The target is an EfeO-type cupredoxin-like domain-containing protein from a Gemmatimonadota bacterium.

Target sequence: MFVISGCGEGEAPASGGSETAPPATVQSALPEVEIDLDEFVVLMDARLPTGPVSLRLANRGFEEHNLAFFVLESDSIVWETDGRLNPGERRSVTLDLAAGEYRAVCNFSDHEDRGMIVEFRAQENTPSGDGADG

Starting minibinder: QLTVRILAVEIKEGNKATITEYDAIDNDGTKWIVKVVDETGKKPLAVGIQKDDGTWKALEVDKSKFDFNAPEEQIEKLIAQ

A model of the two together, with the target as the first chain:
């Protein structure tokens, strides 16, 4: 079971505590996807939005981990981290996800064989106003 | 003599492993995180120990020697090494 991600609901001031001085290069807020790496799991939502997303990676474990996305059917690589994250390291990465099914893998050392592989689906959200009126 | 109190326990389940994470504090006030990784089909537990947000120490522990329901004594021993 997982929660729906990518929905920025309520007042934009959900980030309001630090909203007073956003970076000069702030664009439209991207959906944020949290991905935790640990021994020996990849913890992330099973369903992600399509389009540009902000991946918030955290290595919460005591070993080094990388992360790579592959298209499920073709095994084509879509993206991978630049090297490995050290224990405790965090990174934010912008990635444009096409709709489809994927596998997320830590393939450093023997970690994939130890269970660091999950499937997830990127799917288009139907705009709420689209289907209602038209 | 080093003693610990468990402040929190979190369990994370993966495909082939279950992580039991203990947040602990010792009698000097030092905070510890102890992660115990129980891999399906593997004999030893993989254990990570972190002192105060510091560097992780990794080791293996015989599964028969770790009591998940009463972890304090085992954690005290692991920290004291």
């Amino acid at each position: 079971m997982f929660v729906i991600s990518g929905c920025g609901e309520g007042e934009a001031p959900a980030s309001g505590g630090s909203e007073t001085a956003p970076p000069a290069t702030v664009q439209s807020a991207l959906p944020e996807v949290e991905i935790d790496l640990d021994e020996f799991v990849v913890l992330m939502d099973a369903r992600l939005p399509t389009g540009p997303v902000s991946l918030r990676l955290a290595n919460r474990g005591f070993e080094e981990h990388n992360l790579a996305f592959f298209v499920l059917e073709s095994d084509s690589i879509v993206w991978e981290t630049d090297g490995r994250l050290n224990p405790g390291e965090r990174r934010s990465v912008t990635l444009d996800l096409a709709a489809g099914e994927y596998r997320a893998v830590c393939n450093f050392s023997d970690h994939e064989d130890r269970g660091m592989i999950v499937e997830f689906r990127a799917q288009e959200n139907t705009p709420s106003g689209d289907g209602a009126d038209g | 003599q080093l003693t610990v109190r468990i402040l929190a326990v979190e369990i994370k389940e993966g495909n082939k492993a279950t992580i039991t994470e203990y947040d602990a504090i010792d009698n000097d006030g030092t905070k510890w995180i102890v992660k115990v990784v129980d891999e399906t089909g593997k004999k030893p537990l993989a254990v990570g120990i972190q002192k105060d947000d510091g560097t992780w120490k990794a080791l293996e522990v015989d599964k028969s020697k770790f009591d998940f329901n009463a972890p304090e004594e085992q954690i005290e021993k692991l920290i004291a090494q």

Every structure and binding outcome here is a computed prediction, with no measured affinity behind it.

Q: What happens when the starting binder takes E39G, A46G and V47E?

A: Computed binding goes down sharply, and the variant cannot be placed reliably. Binder E39 lay against target F40 and formed a salt bridge with target R114, while binder A46 and V47 only grazed target F62. Losing the bridge may matter, but glycines can also destabilize strands, and the effects cannot be separated.

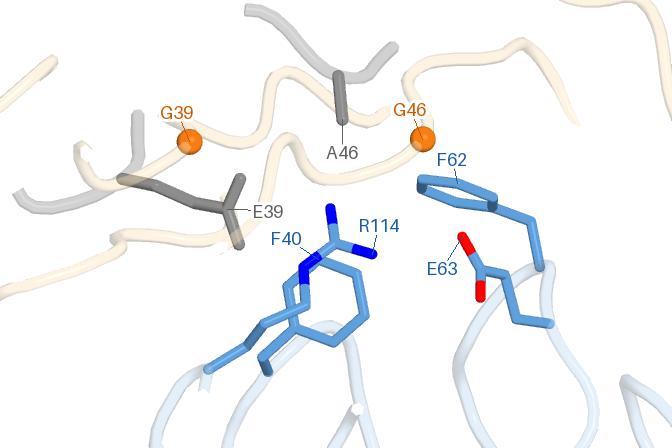
E39G and A46G laid onto the earlier pose near target F40, F62 and R114, with old side chains gray, new ones orange and target residues blue. Throughout, dashed lines are the polar contacts of just the one model drawn; the text counts only contacts that most of the models share.

Q: How does the starting design respond to A17N, E39D and A58P?

A: The modelled interaction gets much weaker. The binder repositions, and its N17 hydrogen-bonds to the backbone of target F40 and R114. However, the shorter D39 holds no lasting contact, P58 only skims target F62, and binder K12 loses its salt bridge to target D38.

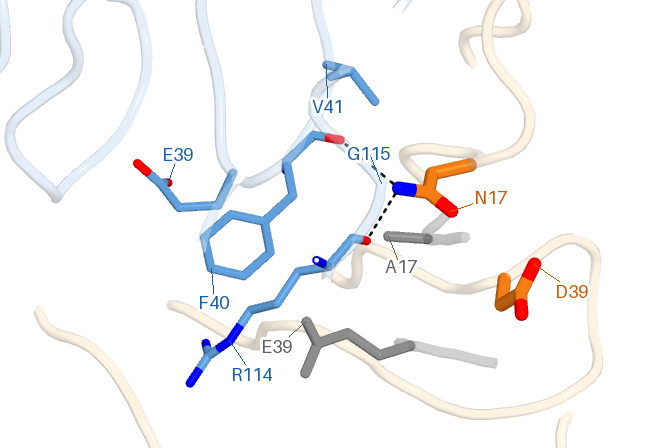
A17N and E39D with target F40, R114 and G115.

Q: What does K12R do alone?

A: It is predicted to be harmful. Arginine keeps the salt bridge to target D38, trades target L43 for V41 and hydrogen-bonds to the backbone of target E39. Meanwhile, binder N15 and K16 lose their hydrogen bonds to the backbone of target D113, G115 and I117, which may outweigh the local gain.

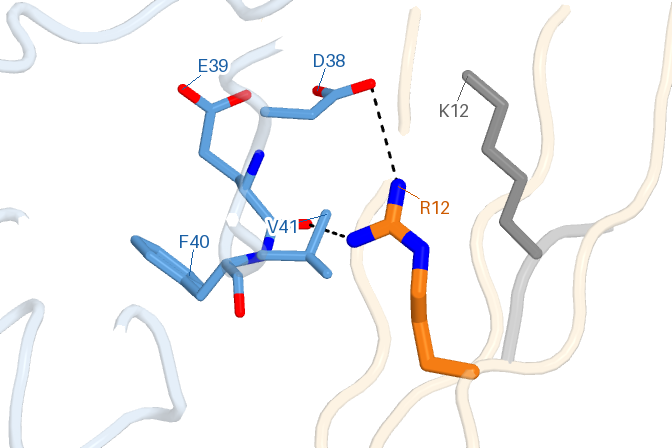
K12R with target D38, E39 and V41, the old binder laid onto the new pose.

Q: What about reversing a charge with E21K?

A: This is expected to reduce affinity greatly. Binder E21 sits near the like-charged target D38, so lysine looks attractive on paper, yet no dependable complex emerges. The contacts do not explain why.

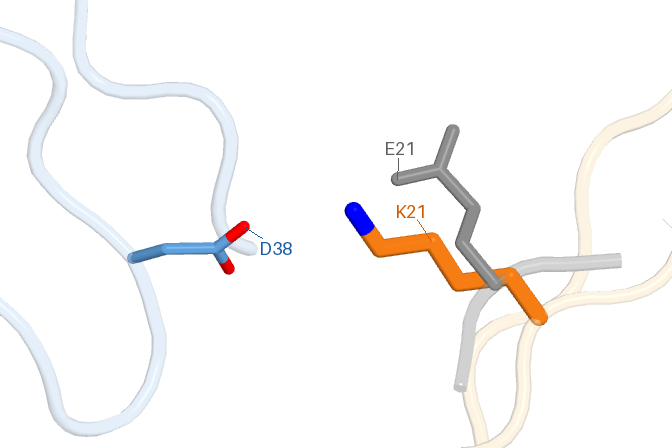
E21K beside target D38.

Q: What follows from V47T?

A: Computed binding drops steeply, leaving the binder's placement uncertain. Its V47 only brushes target F62, so the cause may be internal: a hydroxyl in place of a methyl could disturb packing around the fourth strand.

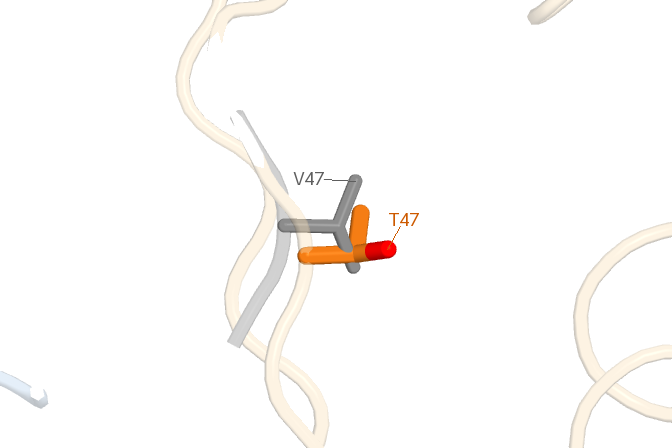
V47T laid onto the earlier pose, with no target residue close enough to draw.

Q: How do E13T, A17I and V37P fare together?

A: They are predicted to diminish binding severely, and no credible pose is found. Binder E13 and A17 were marginal contacts, but V37 nestled against target E39, F40 and F62. Proline removes a backbone NH from that strand, making it a plausible, though unisolated, culprit.

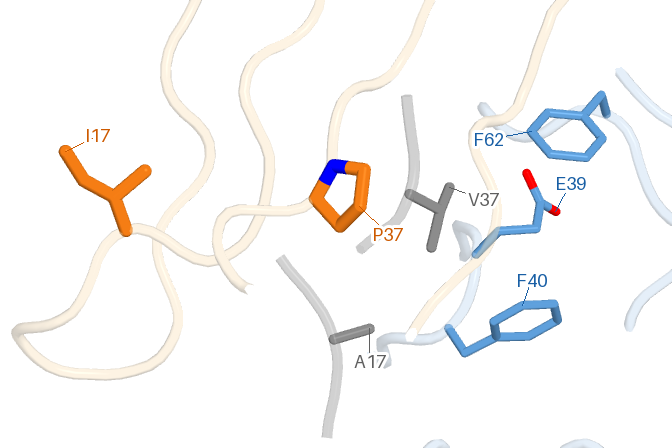
V37P and A17I laid onto the earlier pose near target E39, F40 and F62.

Q: What does exchanging aromatics with W56Y do?

A: The modelled interaction becomes far weaker. Tyrosine still meets target F62, but tryptophan's hydrogen bond to the backbone of target G61 disappears, as does binder A58's contact with F62. The indole, with its broad ring and NH donor, seems to suit this spot better.

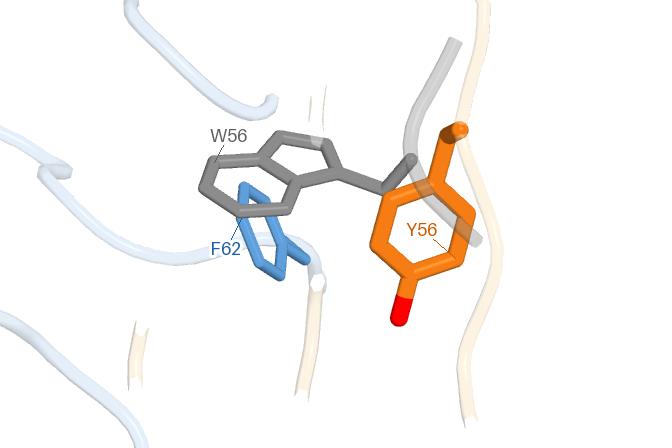
W56Y with target F62, the old binder laid onto the new pose.

Q: What comes of combining K12R, E39D and A58T?

A: The combination is predicted to be very harmful. Binder R12 and D39 preserve the salt bridges to target D38 and R114, and T58 still touches target F62. But the contacts with target L43 and F40 go, and R12 approaches the positive target R60. Retaining charge pairs is apparently not enough.

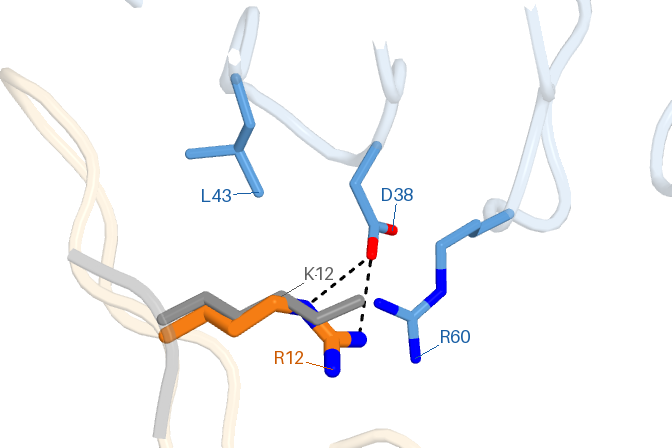
K12R with target D38, L43 and R60.

Q: And A58I?

A: It is expected to reduce affinity drastically, with no trustworthy docking. Binder A58 rests against target F62, and a bulky, branched side chain may not fit there in this orientation.

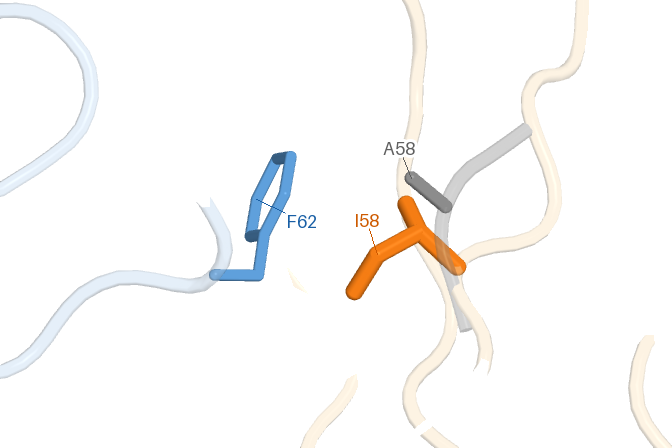
A58I laid onto the earlier pose beside target F62.

Q: Where do K12E, E13Q and A46L lead?

A: They are predicted to be harmless, with about the same computed binding, and are not kept. Binder E12 stays against target L43 and swaps salt-bridge partners, from target D38 to R60. Binder Q13 makes no persistent contact, while L46 reaches target F40 and F62. With both an acid and a base nearby, position 12 can evidently find a partner for either charge.

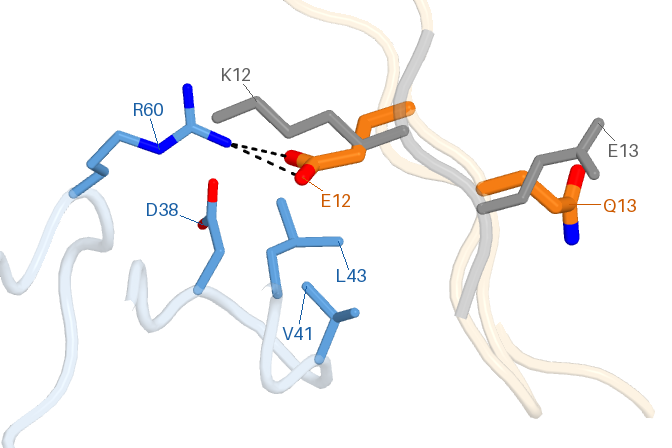
K12E and E13Q with target D38, V41, L43 and R60.

Q: What is the effect of K12R, N15E and K35E?

A: Computed binding falls a long way, and no pose is convincing. Binder N15 hydrogen-bonded to the backbone of target G115 and I117. Binder K35 paired with target D38, touched F62 and bonded to the backbone of R60. An acid at 35 could repel D38, though no mutation is tested separately in this pattern of contacts.

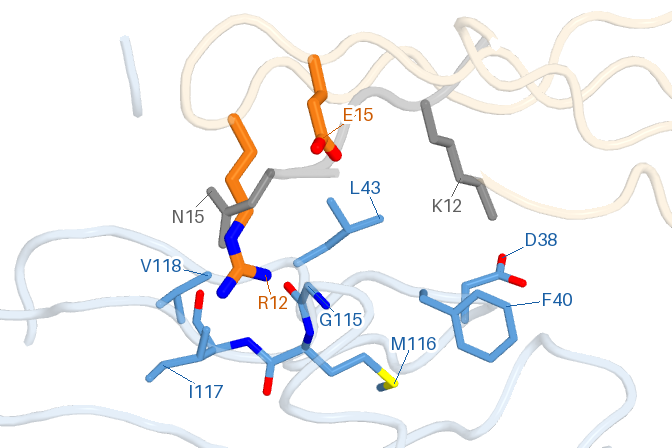
K12R and N15E laid onto the earlier pose near target D38, L43, G115 and I117.

Q: What happens when G48I adds a side chain?

A: The modelled interaction weakens greatly, and the binder finds no reliable seat. Its G48 lies at the edge of target F62, where isoleucine may crowd either that ring or the binder's own fold.

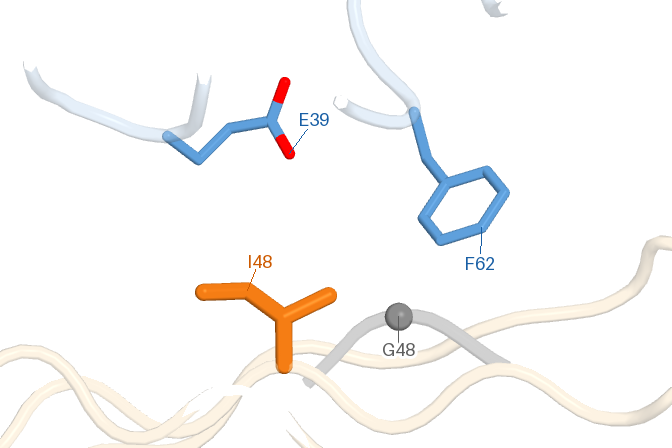
G48I with target E39 and F62.

Q: How does the starting design handle K12R, V36L and A58E?

A: The set is predicted to boost binding, and it becomes the running best. The binder settles differently: its R12 bridges target D36 and D38 while lying against R60, despite their like charge. Binder E58 leaves target F62 to pair with R114, and binder E10 pairs with target R60. Binder N15 moves from target G115 and I117 to M44 and A46, while L36, like the valine before it, has no regular target contact. Since K12R alone was unfavorable, the gain presumably depends on its companions and the new arrangement.

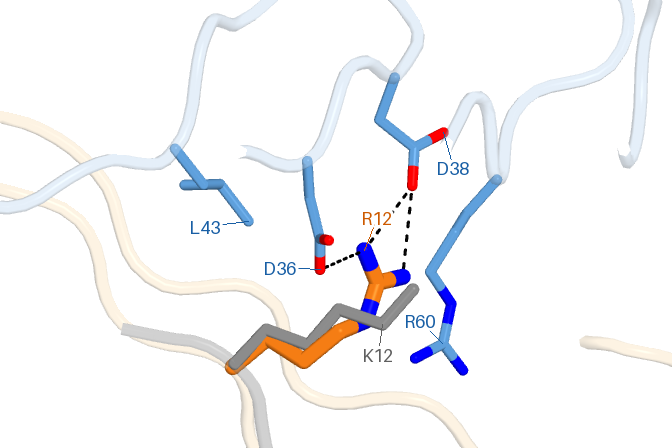
K12R with target D36, D38 and R60, the old binder laid onto the new pose.

Q: On this running best, what do E10M, R12K and E13D do?

A: They are expected to reduce affinity substantially. The binder moves again, with M10 lying against target D36 and L43 while K12 and D13 make only glancing contacts. The salt bridges from these positions to target R60, D36 and D38 vanish, as does N15's hold around target M44, suggesting that the charged pairs help fix the orientation.

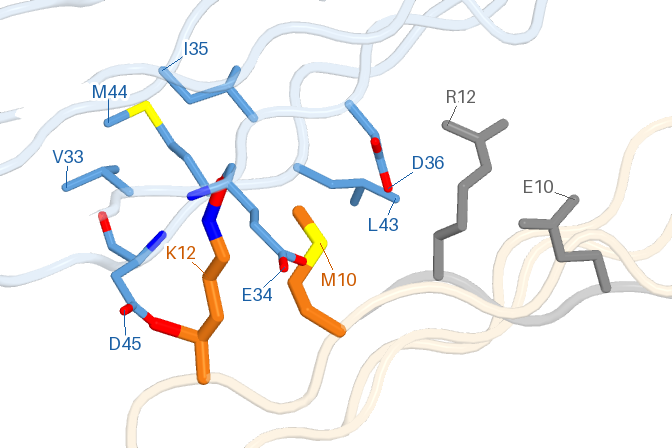
R12K and E10M with target D36, L43, M44 and D45, the old binder laid onto the new pose.

Q: How does E21K behave in the running best?

A: Computed binding goes down. Here binder E21 forms a salt bridge with target R60, whereas lysine only hydrogen-bonds to that residue's backbone. Binder R12 also loses target D38, so the change seems to unsettle the neighboring charge network.

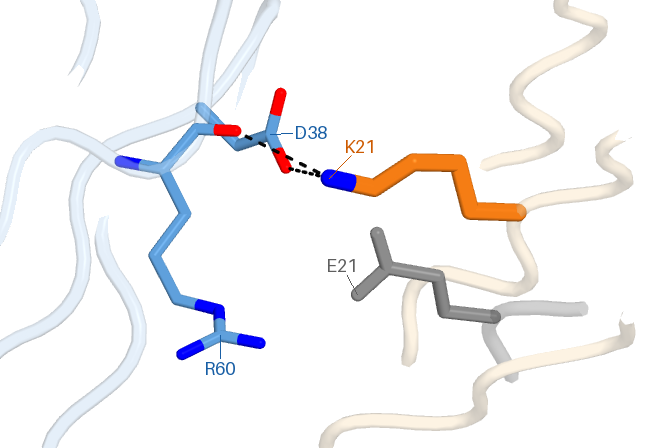
E21K with target D38 and R60.

Q: What about P44A, in a binder loop?

A: It is predicted to diminish binding heavily. Neither residue keeps contact with the target, yet binder E58 loses target R114 and ends up near the like-charged target E63. Binder I49 also leaves target F62. Proline's rigidity may help hold the contacting strands in position.

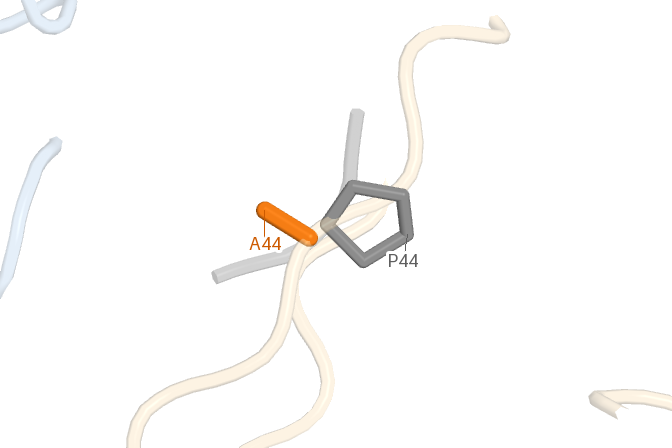
P44A, the old binder laid onto the new pose, with no target residue close enough to draw.

Q: What does the running best make of E39N?

A: The modelled interaction gets stronger, and this variant is the new running best. Binder E39 now merely touches target V41, with E58 serving as R114's partner. Asparagine keeps that contact and adds hydrogen bonds to the backbone of target F40 and G115, plausibly because its amide can donate as well as accept. Binder N15 also gains target V118, although K35 sits less snugly against target D38.

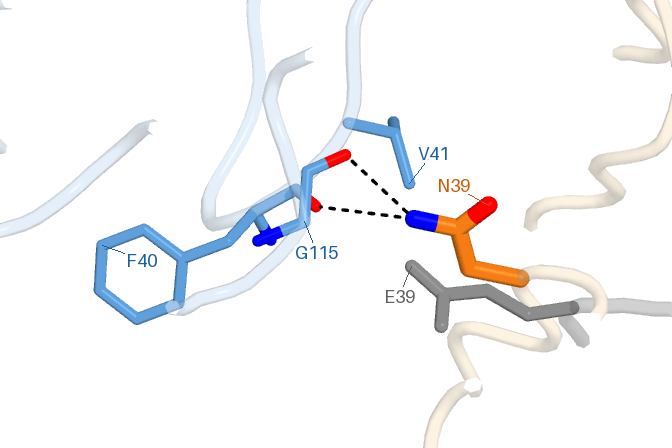
E39N with target F40, V41 and G115.

Q: With N39 in place, what does E21K do?

A: It is predicted to be strongly harmful. Binder E21 only grazes target R60, and lysine has no stable contact, but the salt bridges from binder E10 to target R60 and from binder R12 to target D38 both break. Extra positive charge may disrupt this cluster indirectly.

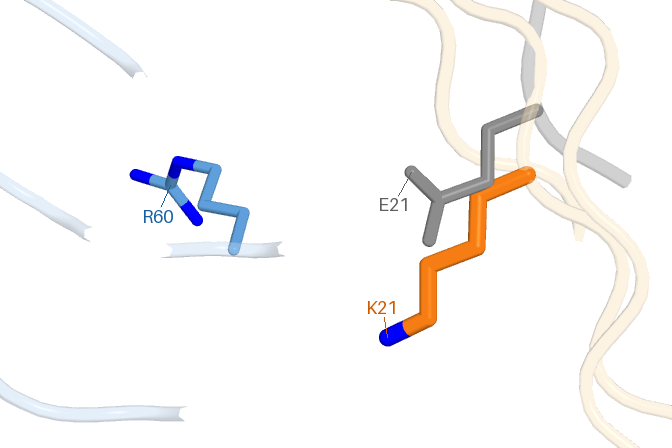
E21K with target R60.

The best design overall carries K12R, V36L, E39N and A58E. Its computed binding is far stronger than the start's, and its interface is predicted with confidence.

Final sequence: QLTVRILAVEIREGNKATITEYDAIDNDGTKWIVKLVDNTGKKPLAVGIQKDDGTWKELEVDKSKFDFNAPEEQIEKLIAQ

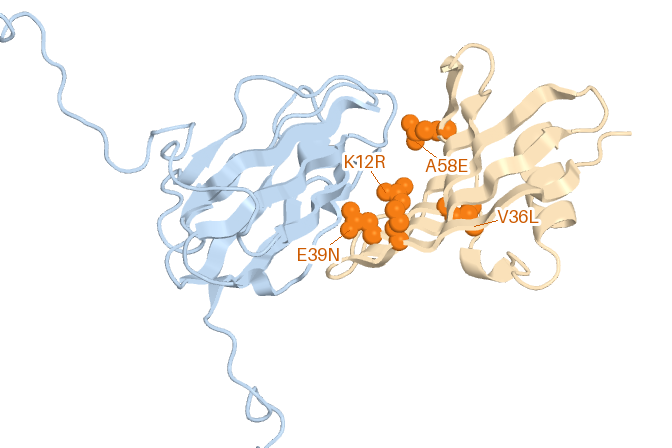
The final complex, with the target pale blue, the binder pale orange and side chains that differ from the start as orange spheres.

For this target, the predictions favor complementary charges used together: binder R12 against target D36 and D38, K35 against D38, E10 against R60, and E58 against R114. They favor amides at binder positions 15 and 39, with N15 bonding to the backbone of target M44 and E119, and N39 to that of F40 and G115. Binder K42 adds a hydrogen bond to the backbone of target D113. Small and medium nonpolar side chains at binder 17, 19 and 37 cover target V41, while tryptophan at 56 lies against target F62 and E63.

The predictions disfavor lysine at binder position 21 in every background tried, and alanine in place of P44. In the starting orientation, they also disfavor tyrosine at 56, threonine at 47, and isoleucine at 48 or 58, so even residues with little target contact deserve caution.